The binder covers a surface formed by a helix near the N terminus of the target chain and a nearby loop, where hydrophobic side chains are bordered by charged ones. The target is an ArsR family transcriptional regulator from Alphaproteobacteria, and the binder is a helical miniprotein of 87 residues.

Target sequence: MSFKNDLAAAIAAEARLRILQQLAEQNDGQLSIVMLKRVLDSFGYRRDRDWIETQLRKLEAVGAVELFAPGGTMVARIARAGRDHIEERSVLGGVARPSEAE

Starting binder sequence: ESLLELVAEMMQNPGLREKGEQVLEFISENYPDLPDEDEVSREMLNGYDSESARAYFAALKDDPGTVRILYRVIRAAIEENRRRQAQ

Folding the sequences together gives this model.
């Protein structure tokens, strides 16, 4: 509808891809939201925790990650659908494709 | 070519002006303590190199990933406008 919404959506889709890629780099496929904020800061997405949590919940909604909170801190773990997306075996809605991000 | 220059180009093109204004609105909604958006829009429309306009794009200096994506989306919008004009 609006170009402003297109900008916000493009930024979020790229950030979601970076989240999946970083999760996939971990031996156990997991990062806490605290560590994910540091990751996104390093990519130049200086967003607050609430925004990052929103991205994680959207990734959960499409099956890309599982979310849990051991000890009260949110942790994301990449799921099979998330791995399939970053390996370009399938396409998840609302997540930038690796070929488009480059 | 800087993001400021691209948005100024959008503001100067009637076919892209609304999108240029929405870029400024996006920045004002995501970064605090910026000048009045309507004033900045008017200044950029008139081609003024103002501290107010520069403040908007300086707000993004610590968000290079955001800048890259804004640049890409804005460039695509400018190119699409050119293609439609060429048909």

Binder helices 2 and 5 lie against Phe3, Leu7 and Ile11 of the target helix, with flanking salt bridges to target Lys4 and Glu14. The start of helix 5 and the loop before it meet the target segment from Phe43 to Arg46. All structures, and all effects on binding, are computed rather than measured. Each candidate is made from and compared with the reference, the best design so far. Mutated residues always belong to the binder.

## Candidate 1

Ile69, which rests in helix 5 against target Ala10, Ile11, Glu14 and Tyr45, is mutated to Val. The mutation is predicted to improve binding and enters the reference. Valine gives up Tyr45 but keeps the other contacts, suggesting that a smaller branched side chain fits this space more comfortably.

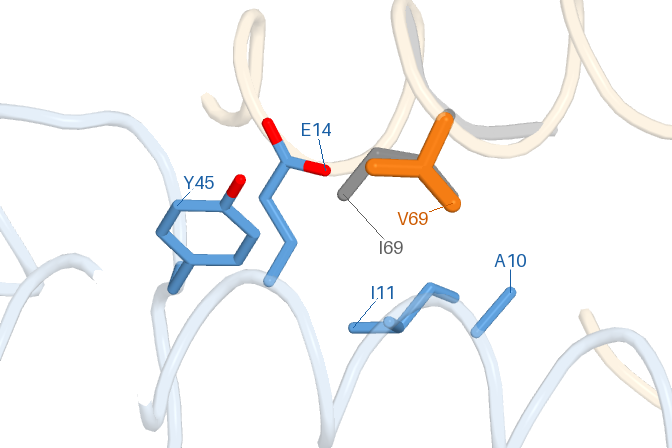
Ile69 to Val beside target Ala10, Ile11, Glu14 and Tyr45, with the old side chain gray, the new one orange and target residues blue. In every panel, a dashed line is a polar contact in that particular model; a bond that most other predictions lack is treated as absent in the text.

## Candidate 2

Gly65 to Gln adds a side chain early in helix 5, where the backbone hydrogen-bonds to that of target Phe43. Predicted affinity stands far below that of the reference. Glutamine touches target Phe43 and Tyr45, but the hydrogen bond disappears, and binder Gln22 and Asp63 lose packing. The side chain probably holds the backbones apart.

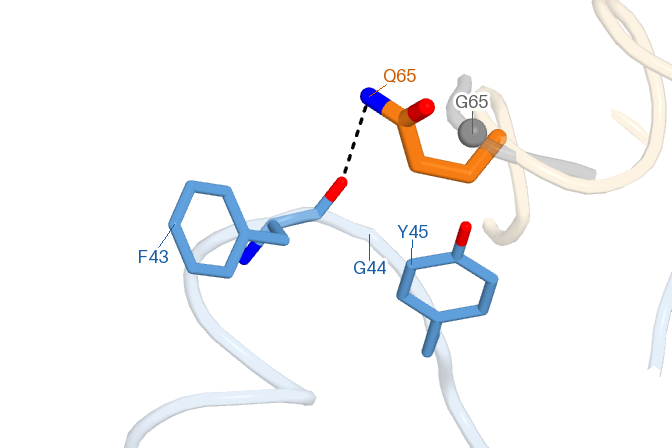
Gly65 to Gln beside target Phe43, Gly44 and Tyr45.

## Candidate 3

Val69 to Phe puts an aromatic ring where valine meets target Ala10, Ile11 and Glu14. The expectation is that this greatly weakens binding. The binder can no longer be placed reliably, so new contacts are unknown, although crowding is a plausible cause.

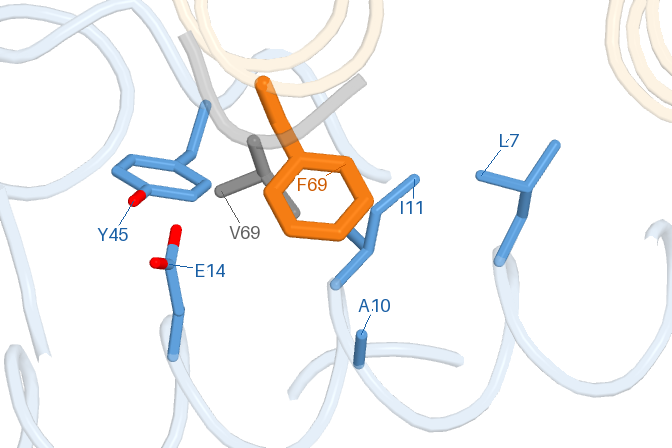
Val69 to Phe with target Leu7, Ala10, Ile11, Glu14 and Tyr45.

## Candidate 4

Val23 to Leu in helix 2 accompanies Arg68 to Tyr and Val69 to Tyr in helix 5. Val23 touches target Phe3 and Leu7, Arg68 pairs with target Glu14 near Arg18, and Val69 meets target Ala10, Ile11 and Glu14. Modeling suggests much looser binding than in the reference. No dependable arrangement emerges. Bulk at position 69 is again suspect, but its effect is not isolated.

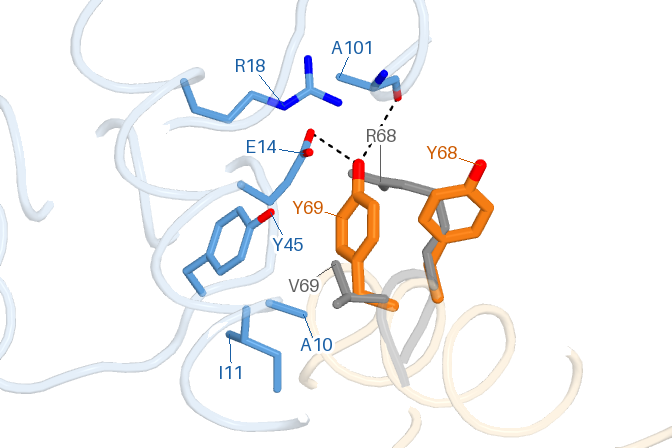
Val69 to Tyr and Arg68 to Tyr with target Ala10, Ile11, Glu14, Arg18 and Tyr45.

## Candidate 5

Gly65 to Ala adds a methyl group beside the backbone hydrogen bond to target Phe43. Computed binding goes down sharply. Alanine touches target Tyr45, but that bond is lost, as is hydrogen bonding between binder Thr66 and target Gly44. Even a methyl appears too large for this close approach.

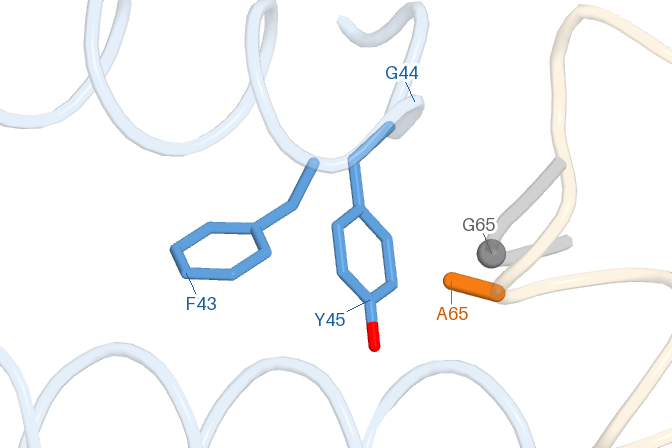
Gly65 to Ala beside target Phe43, Gly44 and Tyr45.

## Candidate 6

This candidate combines Val23 to Thr, Tyr48 to Lys and Val73 to Leu. The valines, in helices 2 and 5, both touch target Phe3 and Leu7, while Tyr48 is a loop residue without steady target contact. The set is predicted to weaken binding. Thr23 keeps only target Leu7, Leu73 meets target Asp6, Leu7 and Ala10, and both positions lose Phe3, as does binder Met10. Poorer burial of that ring may explain the result.

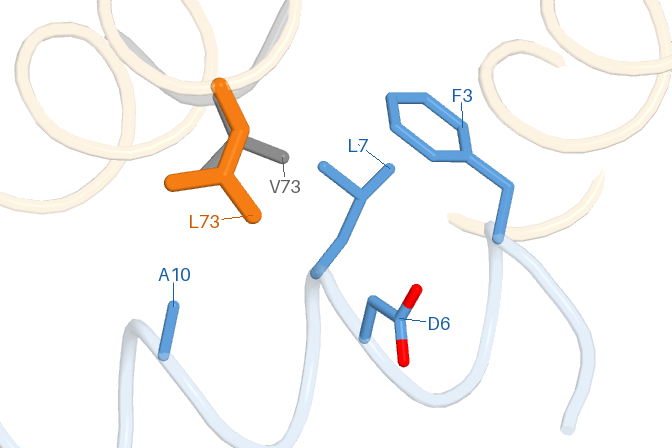
Val73 to Leu with target Phe3, Asp6, Leu7 and Ala10.

## Candidate 7

Val69 to His brings a polar ring to the position facing target Ala10, Ile11 and Glu14. Modeled affinity falls far below that of the reference. The binder's placement is uncertain, but the result fits the size limit suggested by phenylalanine and tyrosine.

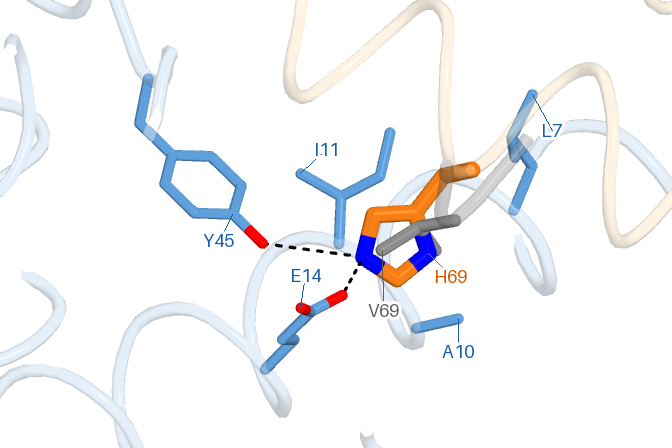
Val69 to His with target Leu7, Ala10, Ile11, Glu14 and Tyr45.

## Candidate 8

Glu1 to Gln at the N terminus and Met44 to Leu in helix 3, both outside the interface, join Leu70 to Met and Val73 to Leu in helix 5. Leu70 touches target Leu7 and Ile11, and Val73 touches target Phe3 and Leu7. The combination is expected to strengthen binding, and all four mutations are carried forward.

Met70 keeps only target Leu7, whereas Leu73 spans target Phe3, Asp6, Leu7 and Ala10. Binder Gln22 gains target Ser2, and binder Met10 loses Phe3. Leucine's wider reach may help now that it retains Phe3, though no mutation can be credited alone.

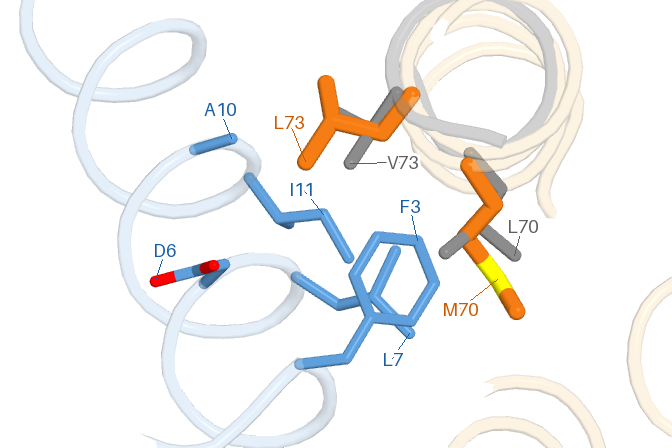
Val73 to Leu and Leu70 to Met with target Phe3, Asp6, Leu7, Ala10 and Ile11.

## Candidate 9

The mutations are Glu29 to Asp in helix 2, Glu37 to Arg in helix 3 and Thr66 to Val in helix 5. Glu29 lies against target Lys4 in a salt bridge, Glu37 has no lasting target contact, and Thr66 touches target Ile11 while bonding backbone to backbone with Gly44. The modeled complex suggests tighter binding, and this candidate becomes the reference.

Asp29 keeps the salt bridge without the packing, and Arg37 stays off the interface. Val66 preserves threonine's contacts and adds target Tyr45. A methyl in place of a hydroxyl plausibly suits these hydrophobic neighbors, although that change is not tested alone.

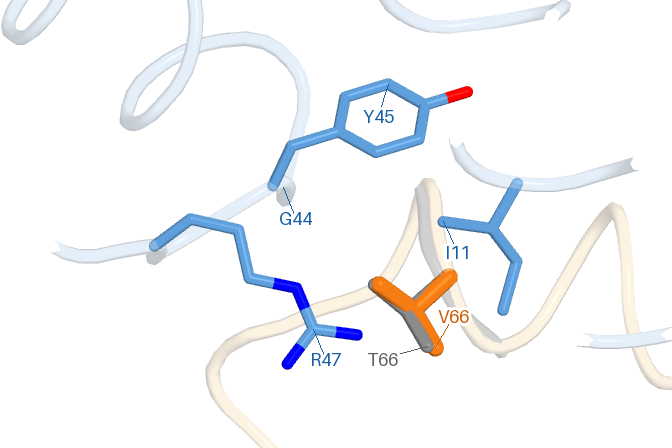
Thr66 to Val with target Ile11, Gly44, Tyr45 and Arg47.

## Candidate 10

Gln22 to Glu, Val23 to Gly and Phe26 to Arg alter helix 2, and Asp62 to Met alters a loop residue that grazes target Gly44 and Arg46. Gln22 hydrogen-bonds to the target backbone at Phe3 and Lys4, Val23 touches Phe3, and Phe26 covers target Lys4, Leu7, Ala8 and Ile11. Predicted binding drops steeply. No trustworthy complex is obtained. Lost hydrophobic packing, a positive charge near target Lys4 and a helix destabilized by glycine could all contribute.

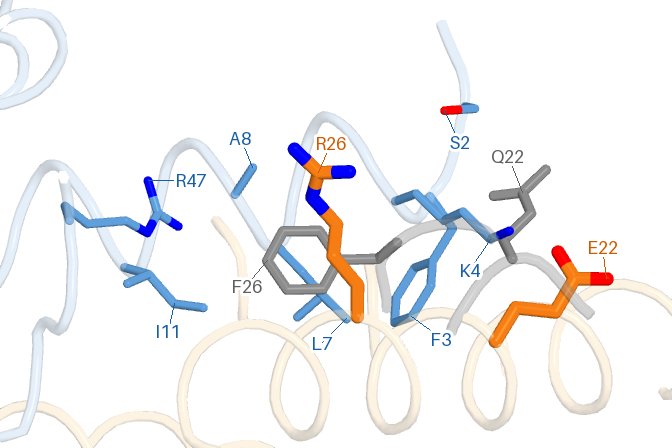
Phe26 to Arg and Gln22 to Glu with target Phe3, Lys4, Leu7, Ala8 and Ile11.

## Candidate 11

Gln22 to Glu, Val23 to Ile and Leu73 to Ala change residues around target Phe3, while Val66 to Thr reverts the residue on target Ile11 and Tyr45. Together they are predicted to weaken binding. Glu22 keeps the hydrogen bonds to the target backbone, and Ile23 still meets Phe3. However, Ala73 reaches only Phe3, Thr66 loses its packing, and binder Asn30 and Ile74 lose target Arg47 and Phe3, respectively. Thinner packing probably outweighs a new salt bridge from binder Asp63 to Arg47.

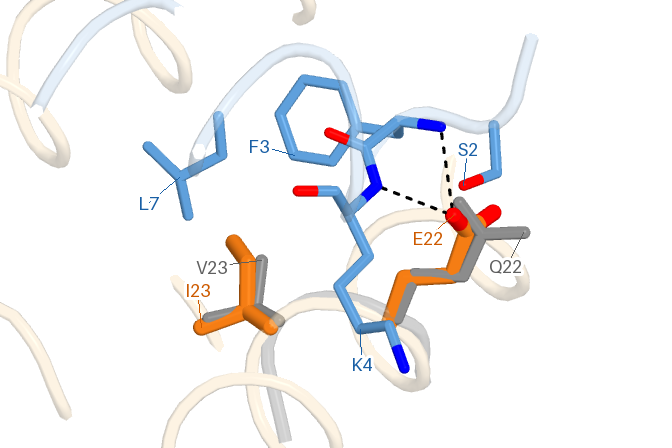
Gln22 to Glu and Val23 to Ile with target Ser2, Phe3, Lys4 and Leu7.

## Candidate 12

Met10 to Ile, Glu25 to Asp, Val69 to Phe and Leu73 to Met are combined. Met10 in helix 1 grazes target Phe3, Glu25 in helix 2 pairs with target Lys4, and Val69 and Leu73 line the target helix from Phe3 to Glu14. Computed affinity stands far below that of the reference.

Ile10 makes no steady contact, Asp25 loses the salt bridge, and Met73 misses target Ala10. Phe69 meets target Ile11, Glu14 and Tyr45, while binder Gly65 and Val66 lose their backbone bonds to target Phe43 and Gly44, respectively. The ring may wedge helix 5 away, though the other mutations could share responsibility.

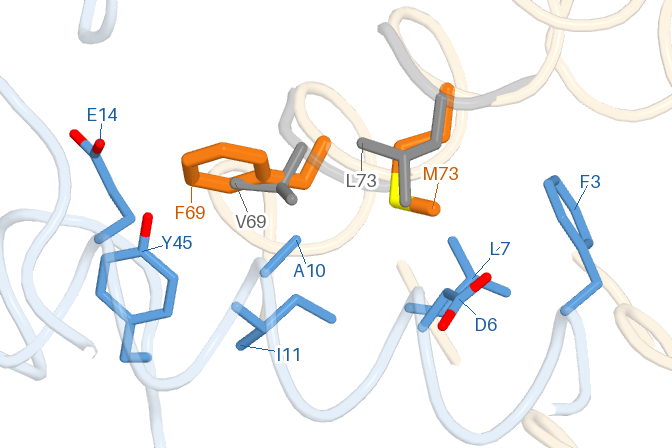
Leu73 to Met and Val69 to Phe with target Phe3, Leu7, Ala10, Ile11, Glu14 and Tyr45.

## Candidate 13

Asp62 to Phe, Arg68 to Leu and Leu73 to Asn are made together. Asp62 skims the target loop, Arg68 lies near the like-charged target Arg18, and Leu73 covers target Phe3, Asp6, Leu7 and Ala10. Binding is expected to remain about the same, so the reference is retained. Phe62 still skims the loop, Leu68 has no steady contact, Asn73 touches only Leu7, and binder Met70 loses Leu7. Relief of charge repulsion might offset the reduced packing.

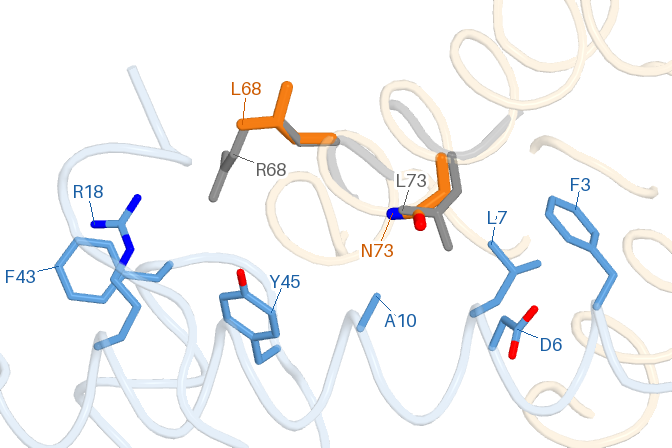
Leu73 to Asn and Arg68 to Leu with target Phe3, Asp6, Leu7, Ala10 and Arg18.

## Candidate 14

Asp29 to Glu restores the longer acid in a salt bridge with target Lys4. The model suggests essentially unchanged binding, and Asp29 stays. Glutamate keeps the bridge and regains packing against Lys4. Either acid appears sufficient, which points toward Val66 as the likelier contributor in candidate 9.

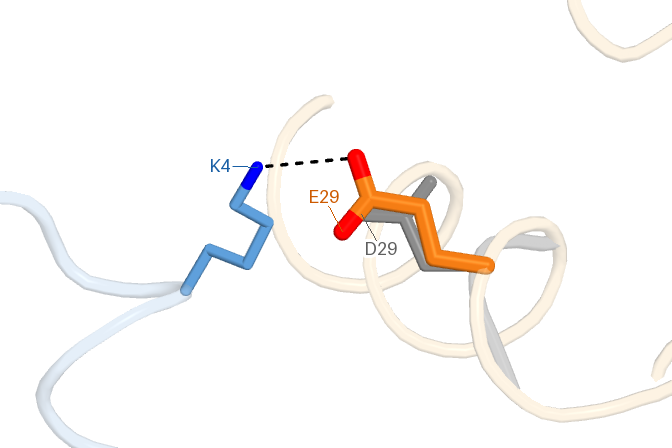
Asp29 to Glu beside target Lys4.

## Candidate 15

Ala77 to Val enlarges a helix 5 residue touching target Phe3. Predicted binding holds roughly steady, and the mutation is not kept. Valine reaches no additional target residue, which may explain the result. Binder Arg68 no longer lies near target Arg18, without evident benefit.

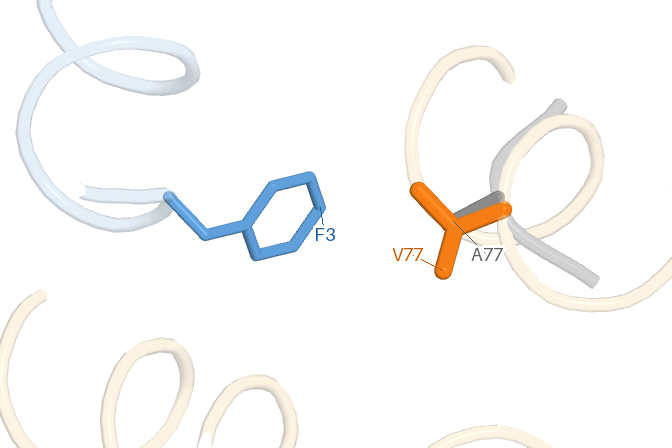
Ala77 to Val beside target Phe3.

## Candidate 16

Gly65 to Leu introduces a hydrophobic side chain where the backbone bonds to target Phe43 and Gly44. The mutation is predicted to weaken binding greatly. Leucine reaches target Ile11, Glu14 and Tyr45, but glycine's hydrogen bonds vanish, along with those from binder Asp63 and Val66 to the target loop. Added packing apparently cannot replace the close backbone fit.

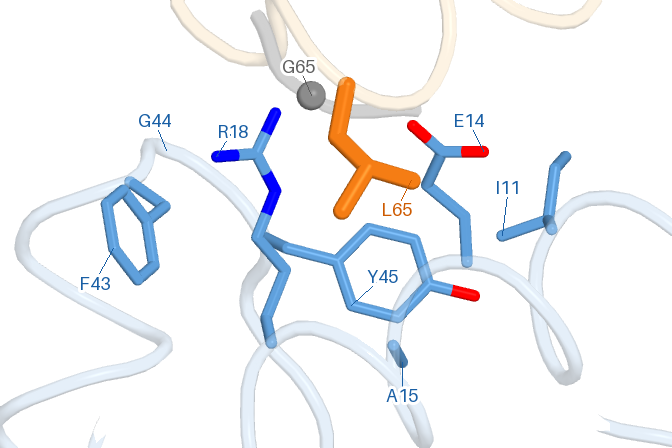
Gly65 to Leu with target Ile11, Glu14, Phe43, Gly44 and Tyr45.

## Candidate 17

The mutations are Glu25 to Lys, Asp62 to Leu, Asp63 to His and Leu73 to Met. Glu25 pairs with target Lys4, Asp62 brushes the target loop, Asp63 hydrogen-bonds to its backbone at Arg46, and Leu73 rests on the target helix. Predicted affinity lies far below that of the reference.

Met73 keeps leucine's contacts, but Lys25 meets Lys4 with a like charge. Leu62 loses contact, His63 only grazes target Gly44, and binder Val66 loses its backbone bond. The lost charge pair and the disturbed loop contacts are both plausible causes.

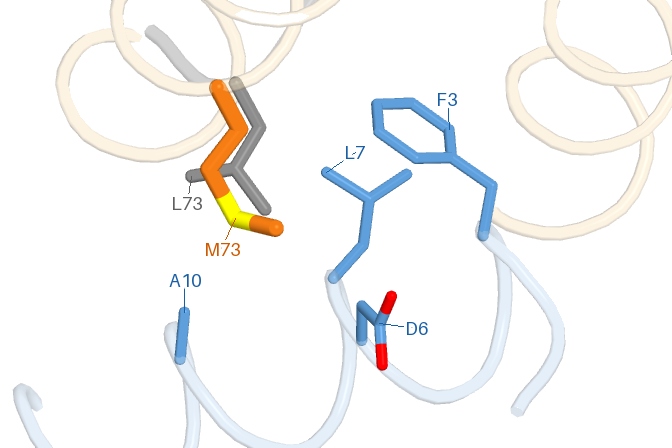
Leu73 to Met with target Phe3, Asp6, Leu7 and Ala10.

## Final design and target preferences

Candidate 9 is the best design overall and is predicted to bind far better than the start. It carries Glu1 to Gln, Glu29 to Asp, Glu37 to Arg, Met44 to Leu, Thr66 to Val, Ile69 to Val, Leu70 to Met and Val73 to Leu.

Final binder sequence: QSLLELVAEMMQNPGLREKGEQVLEFISDNYPDLPDRDEVSRELLNGYDSESARAYFAALKDDPGVVRVMYRLIRAAIEENRRRQAQ

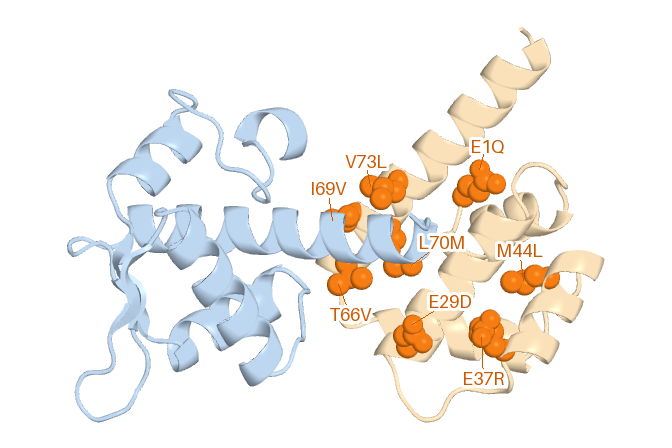
The final complex, with the target pale blue, the binder pale orange and side chains that differ from the start as orange spheres.

The predictions most clearly favor a close fit at the start of binder helix 5, with glycine at position 65 and a compact valine at 69. On less direct evidence, they favor Asp63 and Val66 against the target loop, and hydrophobic cover for target Phe3, Leu7 and Ile11 from binder Val23, Phe26, Met70, Leu73 and Ile74. Position 77 accepts alanine or valine, and position 73 tolerates asparagine in one combination.

At the edges, the favored design pairs binder Glu25 and either acid at 29 with target Lys4, and binder Arg72 with target Glu14. Binder Gln22 hydrogen-bonds to the target backbone, and binder Asn30 to target Arg47. The predictions argue against any side chain at 65 and rings at 69 and, more tentatively, against stripping hydrophobic cover from the target helix or placing positive charge beside target Lys4.